Mutating an antibody Fv against a cystatin domain

A histidine in a loop of the target, a cystatin domain-containing protein from Tetrapoda, is the landmark of this site: both chains of the starting antibody Fv close around it. Every structure and outcome here is a computed prediction, with no experimental check.

Target sequence: MMTCGGLGGSQTADSEVQGICDQMKGEFLKQSGVNASVFKAIEYKTQVVAGTNYFIKVHLGGDKYAHIRVYQSLPHAGSKLRLDRFQVDKTKDDKVDHF

Starting Fv: VH: EVQLVESGGGLVQPGGSLRLSCAASGFTFSDSLFNWVRQAPGKGLEWVGEIDSKENGYTTHYAESVKGRFTISRDDSKNSLYLQMNSLKTEDTAVYYCARDPTWVPDSSDSYYHAYPWGQGTTVTVSS VL: DIVMTQTPLSLSVTPGQPASISCKSSQSKNPRLFRLYLNWVLQKPGQSPQRLIYEASNRASGVPDRFSGSGSGTDFTLKISRVEAEDVGVYYCMQQYDPQTFGQGTKLEIK

Modelled complex:
Amino acid sequence: MMTCGGLGGSQTADSEVQGICDQMKGEFLKQSGVNASVFKAIEYKTQVVAGTNYFIKVHLGGDKYAHIRVYQSLPHAGSKLRLDRFQVDKTKDDKVDHF
Amino acid sequence: EVQLVESGGGLVQPGGSLRLSCAASGFTFSDSLFNWVRQAPGKGLEWVGEIDSKENGYTTHYAESVKGRFTISRDDSKNSLYLQMNSLKTEDTAVYYCARDPTWVPDSSDSYYHAYPWGQGTTVTVSS
Amino acid sequence: DIVMTQTPLSLSVTPGQPASISCKSSQSKNPRLFRLYLNWVLQKPGQSPQRLIYEASNRASGVPDRFSGSGSGTDFTLKISRVEAEDVGVYYCMQQYDPQTFGQGTKLEIK
Repeated sequence: MMTCGGLGGSQTADSEVQGICDQMKGEFLKQSGVNASVFKAIEYKTQVVAGTNYFIKVHLGGDKYAHIRVYQSLPHAGSKLRLDRFQVDKTKDDKVDHF
Repeated sequence: EVQLVESGGGLVQPGGSLRLSCAASGFTFSDSLFNWVRQAPGKGLEWVGEIDSKENGYTTHYAESVKGRFTISRDDSKNSLYLQMNSLKTEDTAVYYCARDPTWVPDSSDSYYHAYPWGQGTTVTVSS
Repeated sequence: DIVMTQTPLSLSVTPGQPASISCKSSQSKNPRLFRLYLNWVLQKPGQSPQRLIYEASNRASGVPDRFSGSGSGTDFTLKISRVEAEDVGVYYCMQQYDPQTFGQGTKLEIK
């Protein structure tokens, strides 16, 4: 199995990844229409794409989870974030992967 | 098959202009960031500049040594990348390569390719 | 700009012996992400450059397993466990995290 862009097993989210989630929260809630009592990054994977795709498992409160894909441009392009895709109705046991 | 083919090199006098082309095939051109990289005779590799995809605004960045003199452009409908070189100097003499930055390719099977292609290069000689 | 410094700049090796090339960056900006953009490139005599290692440690397609990359932070290493005649050329480390920059190159020759 080949992986593109430095893919590996998921990593536990840290404060940097939580910061990415916080910046994308408003747009995610608007586009998805879900209700969230929390918005906590749980785990993530990265992918090199002339920038970085983050695939982040997000806890929305209770038994509700979502997976989001956030693109971050490289530093010389401003490190700008963009919410590209998401998957709602995920569960605690769903492992984050590329989509 | 993934290919990048540079063309347009030649002999030019200092102060002149030249336009290089890079034709791409075998992959989705419109999703990719592309680089120009050069190599002066007997020297190492030097990045010249980049151009991002339409999704990322076609933004460009240049090495300081060429800023203001070189312009990178692309035509996604022709799968082509261009380097316009103006006010050429003798130190611009080099083989010029185009190169694609890594991209993620969704796999409909278990096979992926780690090909990050470089072209064969085109030679620019700036001399009197 | 991130400066990539290679040592040694030239290496003369008896066939069958190991070789090691060091690459240090002047900074990593984000150490977690920087490693993902660290590559090793080989230019054989008369050929275009070709990628050997991507993401610091992954071999590109077709690269023999005698080549290995390692490192993190600002310190990276390319090792060849057993040098062969076909390995001659110039090896560059290169980062693509924050405007692409190359090391100076390490010329590998057979003694």

HC and LC mark the binder's heavy and light chains, and residues without either label belong to the target. Numbering is sequential along each chain and follows no antibody scheme.

At the start, HC E50, HC H61, LC D98 and LC P99 surround target H76, while LC Y97 lies against L74 and P75. LC Y37, HC L33 and HC P102 meet the stretch from V48 to T52. HC E55 pairs with R82, and LC R32 with D14 and E16. This Fv is the first lead.

Candidate 1. The variant with L to P at HC position 33 and E to R at LC position 55 is built from the current lead. It is predicted to be the weaker binder. Proline in CDR-H1 gives up leucine's packing on A50, and arginine in CDR-L2 trades contact with G5 for a hydrogen bond to the G6 backbone. The pose shifts and HC H61 loses its bond to the H76 backbone, so the cost may extend beyond the mutated sites. Both mutations are dropped.

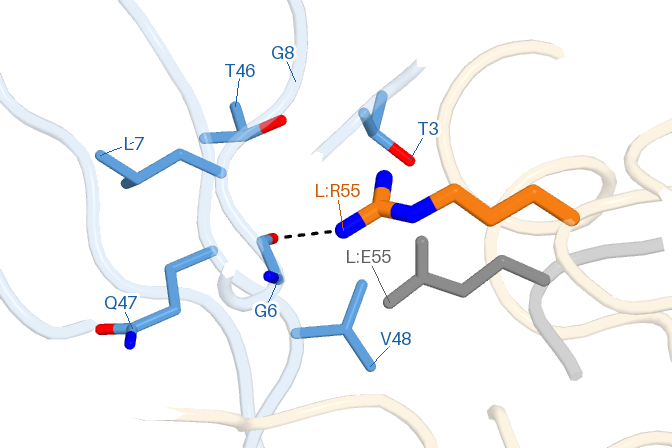
E to R at LC position 55 near target G6, Q47 and V48, with the old side chain gray, the new one orange and target residues blue. Each close-up shows one of several predicted models, with close polar atoms joined by dashes; the discussion ignores those that don't recur across predictions.

Candidate 2. Predicted effect on affinity of Y to H at HC position 113, Y to F at HC position 116 and Y to F at LC position 97: detrimental. Neither CDR-H3 tyrosine has a firm target contact to lose. In CDR-L3, phenylalanine lacks only the hydroxyl, yet keeps P75 and loses L74. The Fv moves, taking HC W104 from H98 to R69. The lead stands.

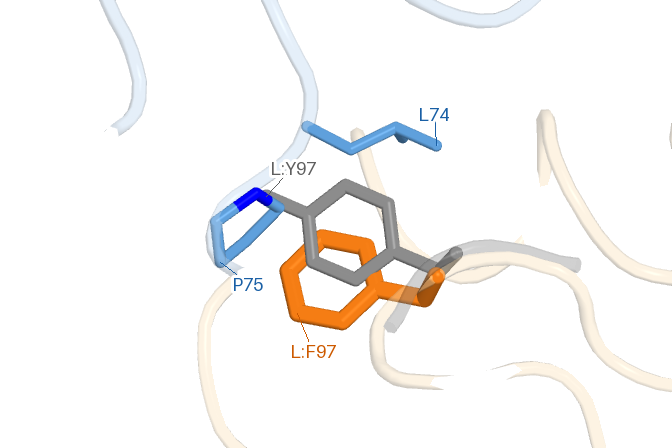
Y to F at LC position 97, with target L74 and P75.

Candidate 3. The takeaway for Y to Q at LC position 37 and Y to L at LC position 97: predicted binding deteriorates sharply. No reliable pose emerges. In the current lead, LC Y37 of CDR-L1 rests on V48 and L74 while hydrogen bonding to G51 and T52. Removing both rings plausibly strips the cover from this hydrophobic patch, and neither change is kept.

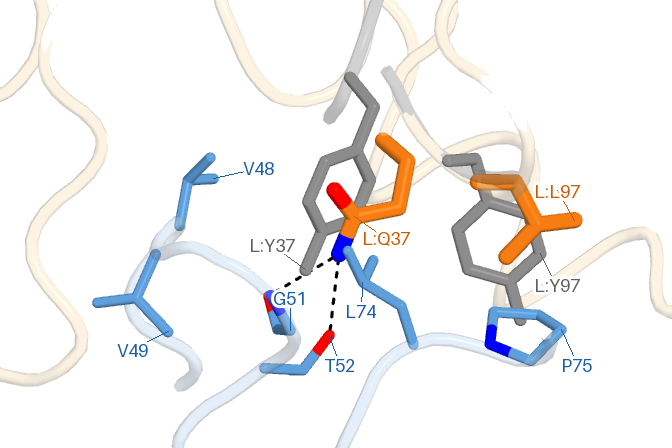
Y to Q at LC position 37 and Y to L at LC position 97, with target V48, T52, L74 and P75.

Candidate 4. Built from the current lead, the variant with L to I at LC position 33 and D to N at LC position 98 is modelled as a far weaker binder. LC L33 only grazes T52, Y54 and Q72, whereas LC D98 touches P75 and bonds to the H76 backbone. Both swaps look conservative, but the variant's pose is too uncertain to show which matters. It is discarded.

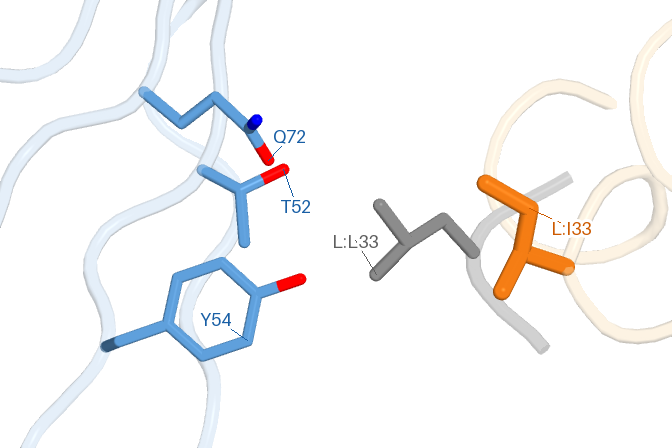
L to I at LC position 33, laid onto the earlier pose beside target T52, Y54 and Q72.

Candidate 5. Expected effect on affinity of N to D at HC position 56 and Y to Q at LC position 97: strongly detrimental. HC N56 in CDR-H2 hydrogen bonds to Y71 and R82. Aspartate cannot donate a bond as that amide can, and glutamine offers L74 and P75 no ring. Without a dependable pose, either explanation is conjecture. The lead is unchanged.

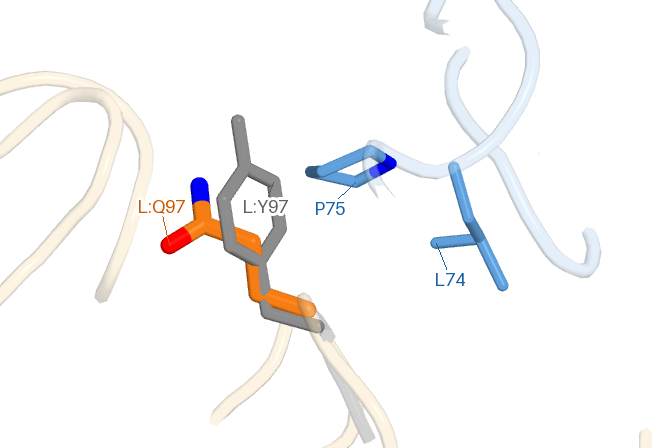
Y to Q at LC position 97, with target L74 and P75.

Candidate 6. For R to N at LC position 32 and P to W at LC position 99, the takeaway is that computed binding falls steeply. The Fv cannot be placed with confidence. Neutral asparagine cannot replace the salt bridges to D14 and E16, and tryptophan may be too bulky where proline meets H76. Both are dropped.

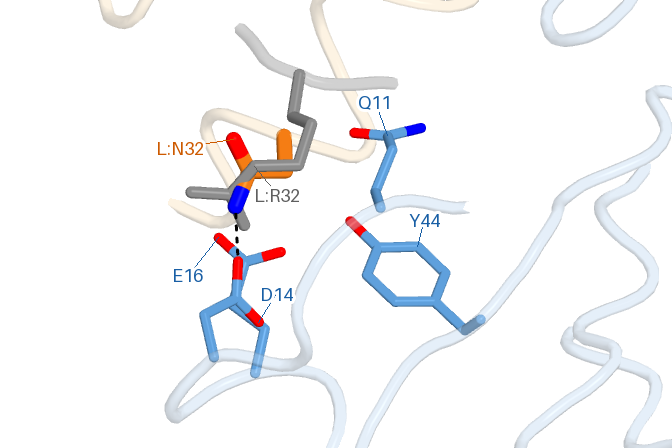
R to N at LC position 32, with target Q11, D14, E16 and Y44.

Candidate 7. The variant with H to F at HC position 114 and D to Q at LC position 98 comes from the current lead and is predicted to bind more weakly. HC position 114 has no lasting target contact either way. The longer, neutral glutamine loses P75 and the H76 backbone bond. In the shifted pose HC P102 gains a backbone bond to A50, but LC Y97 leaves L74 and HC W104 leaves Q47. The lead stands.

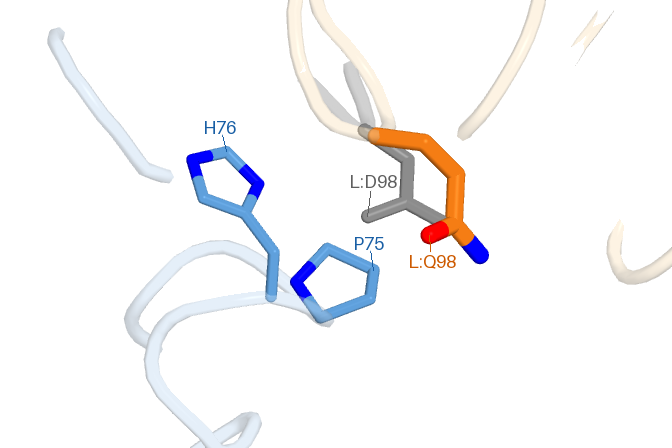
D to Q at LC position 98, with target P75 and H76.

Candidate 8. Modelled effect on affinity of H to L at HC position 114 and Y to R at LC position 97: severely detrimental. No trustworthy pose results. A flexible, charged arginine probably suits L74 and P75 less than a flat ring does, although the HC mutation could also disturb CDR-H3. Neither is retained.

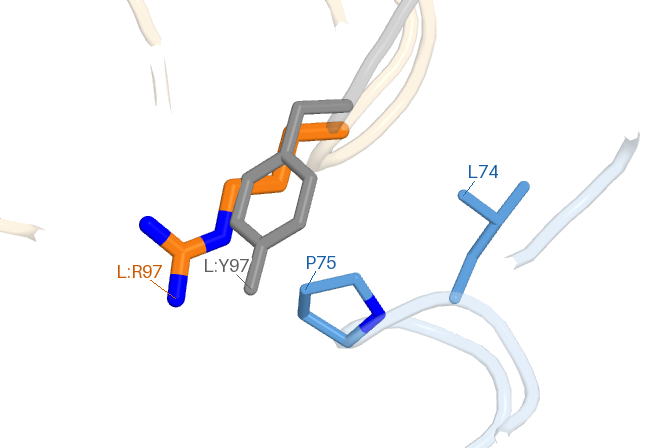
Y to R at LC position 97, with target L74 and P75.

Candidate 9. The takeaway for W to Y at position 104, Y to T at position 112 and H to R at position 114, all in HC: predicted binding holds steady. Position 104 lets go of Q47 and H98, position 112 lets go of M1, and position 114 remains unengaged. LC L36 newly meets V48. The lost CDR-H3 contacts seem dispensable or compensated, and the lead stays.

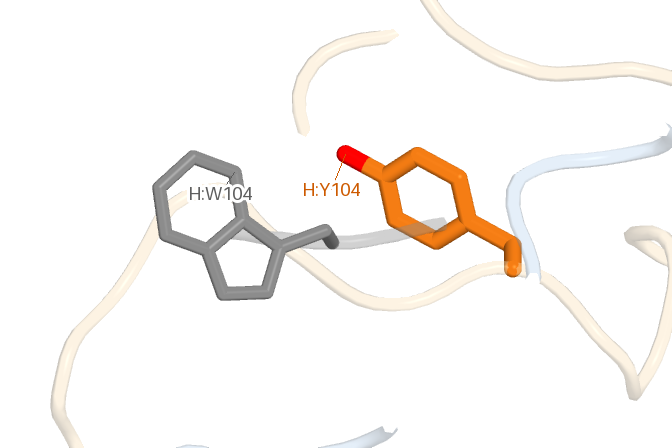
W to Y at HC position 104, with the old binder laid onto the new pose and no target residue near enough to draw.

Candidate 10. The variant with D to R at HC position 101 and W to Y at HC position 104 is built from the current lead. It is predicted to be the stronger binder. Where aspartate only brushes A50, arginine lies against it and hydrogen bonds to the V49 backbone. Tyrosine meets R69 in place of Q47 and H98. HC P102 gains a backbone bond with A50, and LC L36 reaches V48. A closer fit around V48 to A50 is a likely reason, though neither mutation is isolated. This becomes the current lead.

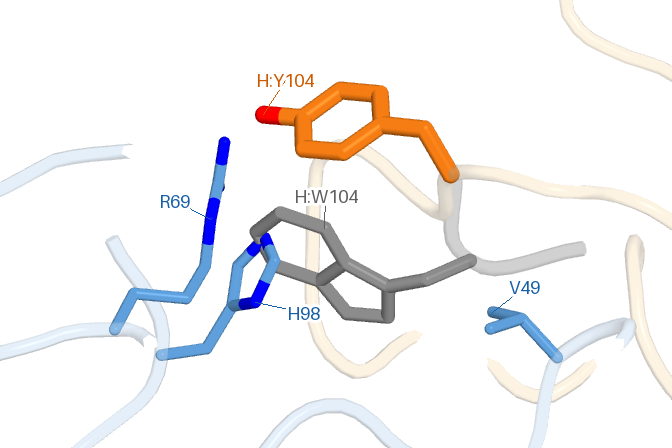
W to Y at HC position 104, with the old binder laid onto the new pose near target V49, R69 and H98.

Candidate 11. Effect on affinity of E to I at HC position 55 and P to A at HC position 102: none expected. Isoleucine still lies against R82, giving up the salt bridge and backbone bond there while removing a negative charge near D84. These effects may cancel. Alanine preserves the backbone bond with A50, and HC V105 gains one to R69. The pair is not carried forward.

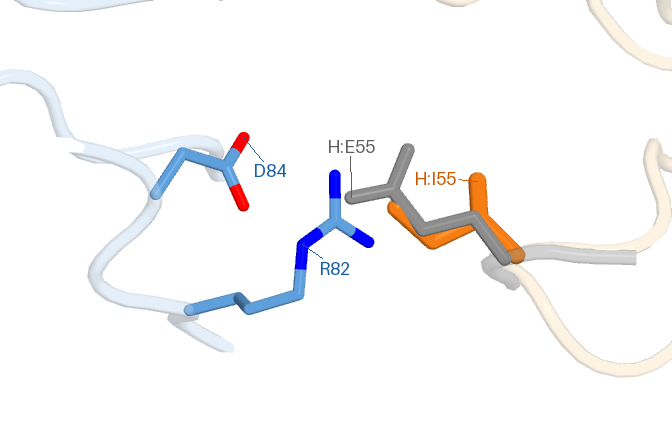
E to I at HC position 55, with target R82 and D84.

Candidate 12. The takeaway for T to S at HC position 103, S to P at HC position 108 and R to K at LC position 32: modelled binding improves. HC position 103 stays at the fringe of V49 and A50. Proline settles against H98 and F99, where serine only skims H98, and lysine moves the LC salt bridge from E16 to D14. The backbones of HC V105 and HC P106 bond to R69 and R85 respectively, although HC E55 loses its packing and salt bridge with R82. Proline may stiffen CDR-H3 while offering the rings a nonpolar surface. All three mutations enter the lead.

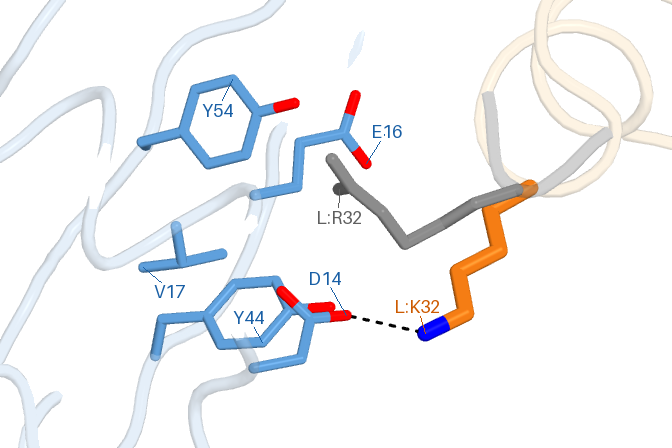
R to K at LC position 32, with target D14, E16 and Y44.

Candidate 13. Built from the current lead, the variant with K to F at LC position 32 and D to E at LC position 98 is a much weaker binder in the prediction. Phenylalanine touches Q11 but cannot pair with D14. Glutamate keeps the charge yet loses P75, suggesting that charge alone is insufficient here. HC R101 also leaves A50, and LC Y97 leaves L74. The variant is discarded.

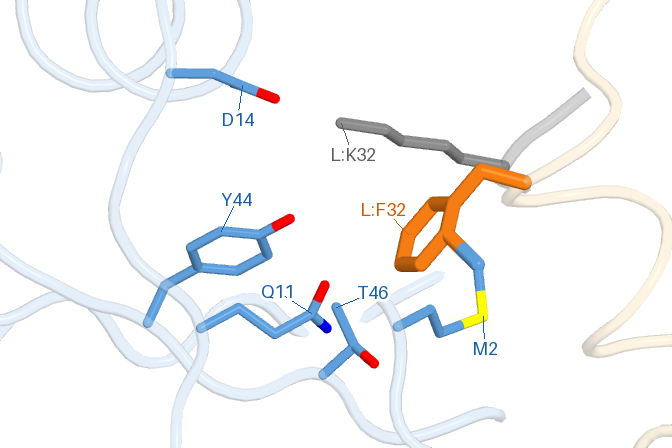
K to F at LC position 32, with target Q11, D14 and Y44.

Candidate 14. Computed effect on affinity of Y to K at HC position 104 and L to V at LC position 36: strongly detrimental. Valine still covers V48. The tyrosine sits loosely by R69, R82, D84 and R85, whereas lysine lies toward V49 and N53, perhaps repelled by the arginines. CDR-H3 loses its backbone bonds to R69 and R85 and its contact with F99. Gains elsewhere, including the HC E55 salt bridge, apparently fail to compensate. The lead stands.

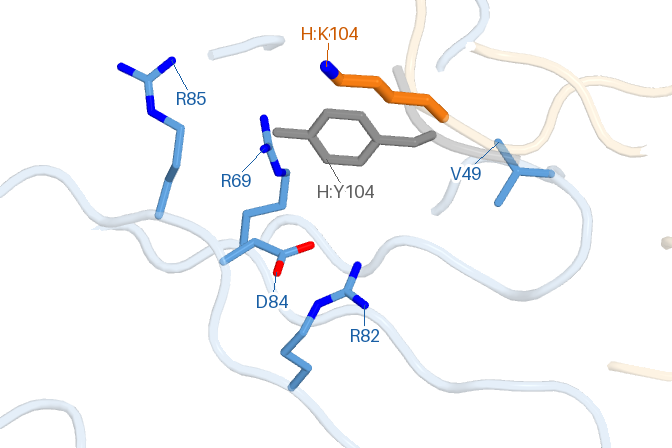
Y to K at HC position 104, with target V49, R69, R82, D84 and R85.

Candidate 15. For E to I at HC position 55 and Y to T at HC position 112, the takeaway is that predicted binding improves. Unlike in candidate 11, the glutamate has no salt bridge to surrender, only a backbone bond to R82, and it still sits near D84. Isoleucine removes that like charge and rests on R82, which may explain the gain. Neither residue at HC position 112 holds the target, but an indirect effect is possible. The improvement comes despite HC R101 losing its V49 bond and HC Y113 losing Q47 and V48. Both mutations join the lead.

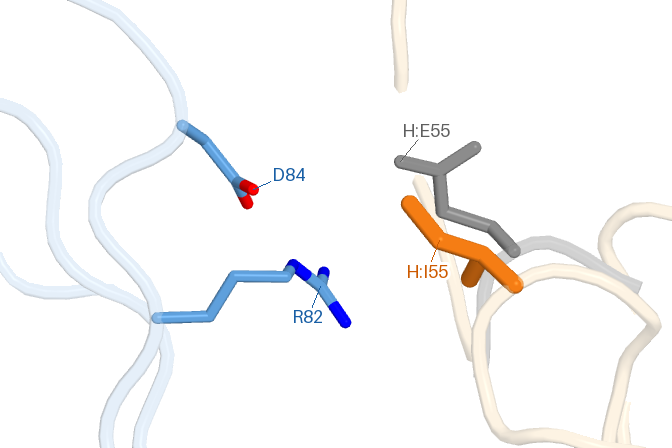
E to I at HC position 55, beside target R82 and D84.

Candidate 16. The variant with S to T at HC position 103, P to S at HC position 108 and P to E at LC position 31 is built from the current lead. It is expected to bind far more weakly. Threonine changes little, serine keeps H98 but loses F99, and LC position 31 stays out of contact. New contacts form with H98, Q47 and Q11, while LC N30 loses E16 and LC Y97 loses L74. Removing the prolines may loosen both loops. Nothing is kept.

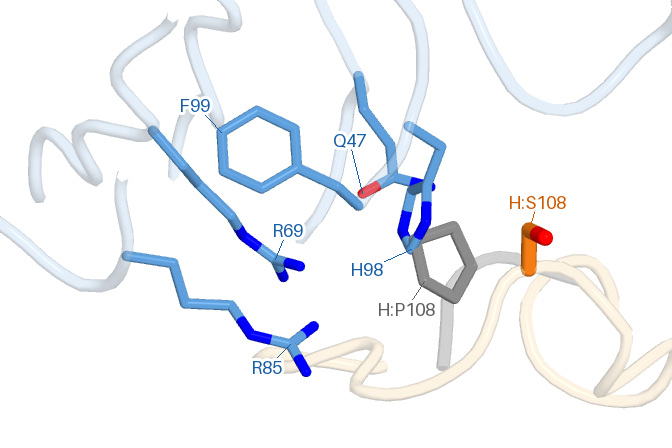
P to S at HC position 108, with target R69, R85, H98 and F99.

Candidate 17. Predicted effect on affinity of R to M at HC position 101 and D to Y at LC position 98: detrimental. Methionine still meets A50, and tyrosine still meets P75. The visible loss lies elsewhere, in the bond from LC N30 to E16, so the contacts explain little. The lead stands.

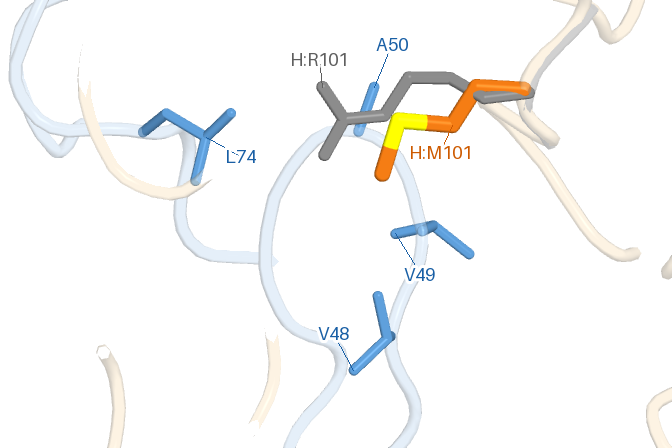
R to M at HC position 101, with target V48, V49, A50 and L74.

The best design is candidate 15, with a confidently modelled interface and predicted binding far better than the start. It carries HC I55, HC R101, HC S103, HC Y104, HC P108, HC T112 and LC K32.

Final Fv: VH: EVQLVESGGGLVQPGGSLRLSCAASGFTFSDSLFNWVRQAPGKGLEWVGEIDSKINGYTTHYAESVKGRFTISRDDSKNSLYLQMNSLKTEDTAVYYCARRPSYVPDPSDSTYHAYPWGQGTTVTVSS VL: DIVMTQTPLSLSVTPGQPASISCKSSQSKNPKLFRLYLNWVLQKPGQSPQRLIYEASNRASGVPDRFSGSGSGTDFTLKISRVEAEDVGVYYCMQQYDPQTFGQGTKLEIK

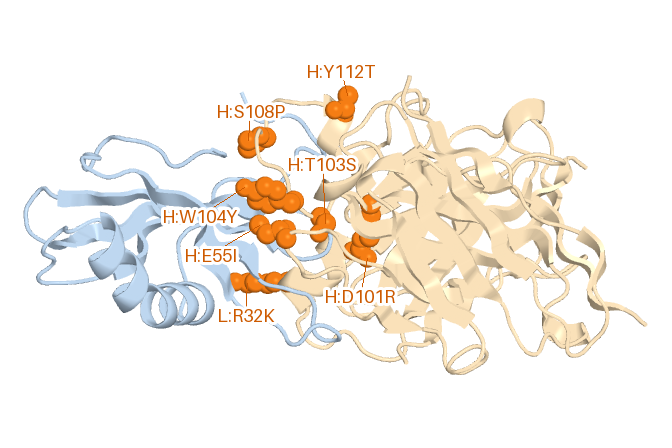
The whole final complex, with the target pale blue, the binder pale orange and side chains that differ from the start as orange spheres.

Because the mutations come in groups, each position's preference is an inference. The predictions favor keeping H76 enclosed by HC E50, HC H61 and LC P99, with a short aspartate at LC position 98 against P75. They favor tyrosines at LC positions 37 and 97 over V48, L74 and P75, an amide at HC position 56 for Y71 and R82, and a positive charge at LC position 32 facing D14 and E16.

Around that core, they favor HC L33 and HC R101 against A50, proline at HC position 108 on H98 and F99, and a CDR-H3 backbone placed to bond with A50, R69 and R85. Isoleucine suits HC position 55 once glutamate there no longer forms a salt bridge with R82. They argue against replacing LC Y97 or LC D98, even conservatively, neutralizing LC position 32, or putting lysine at HC position 104 beside the target's arginines.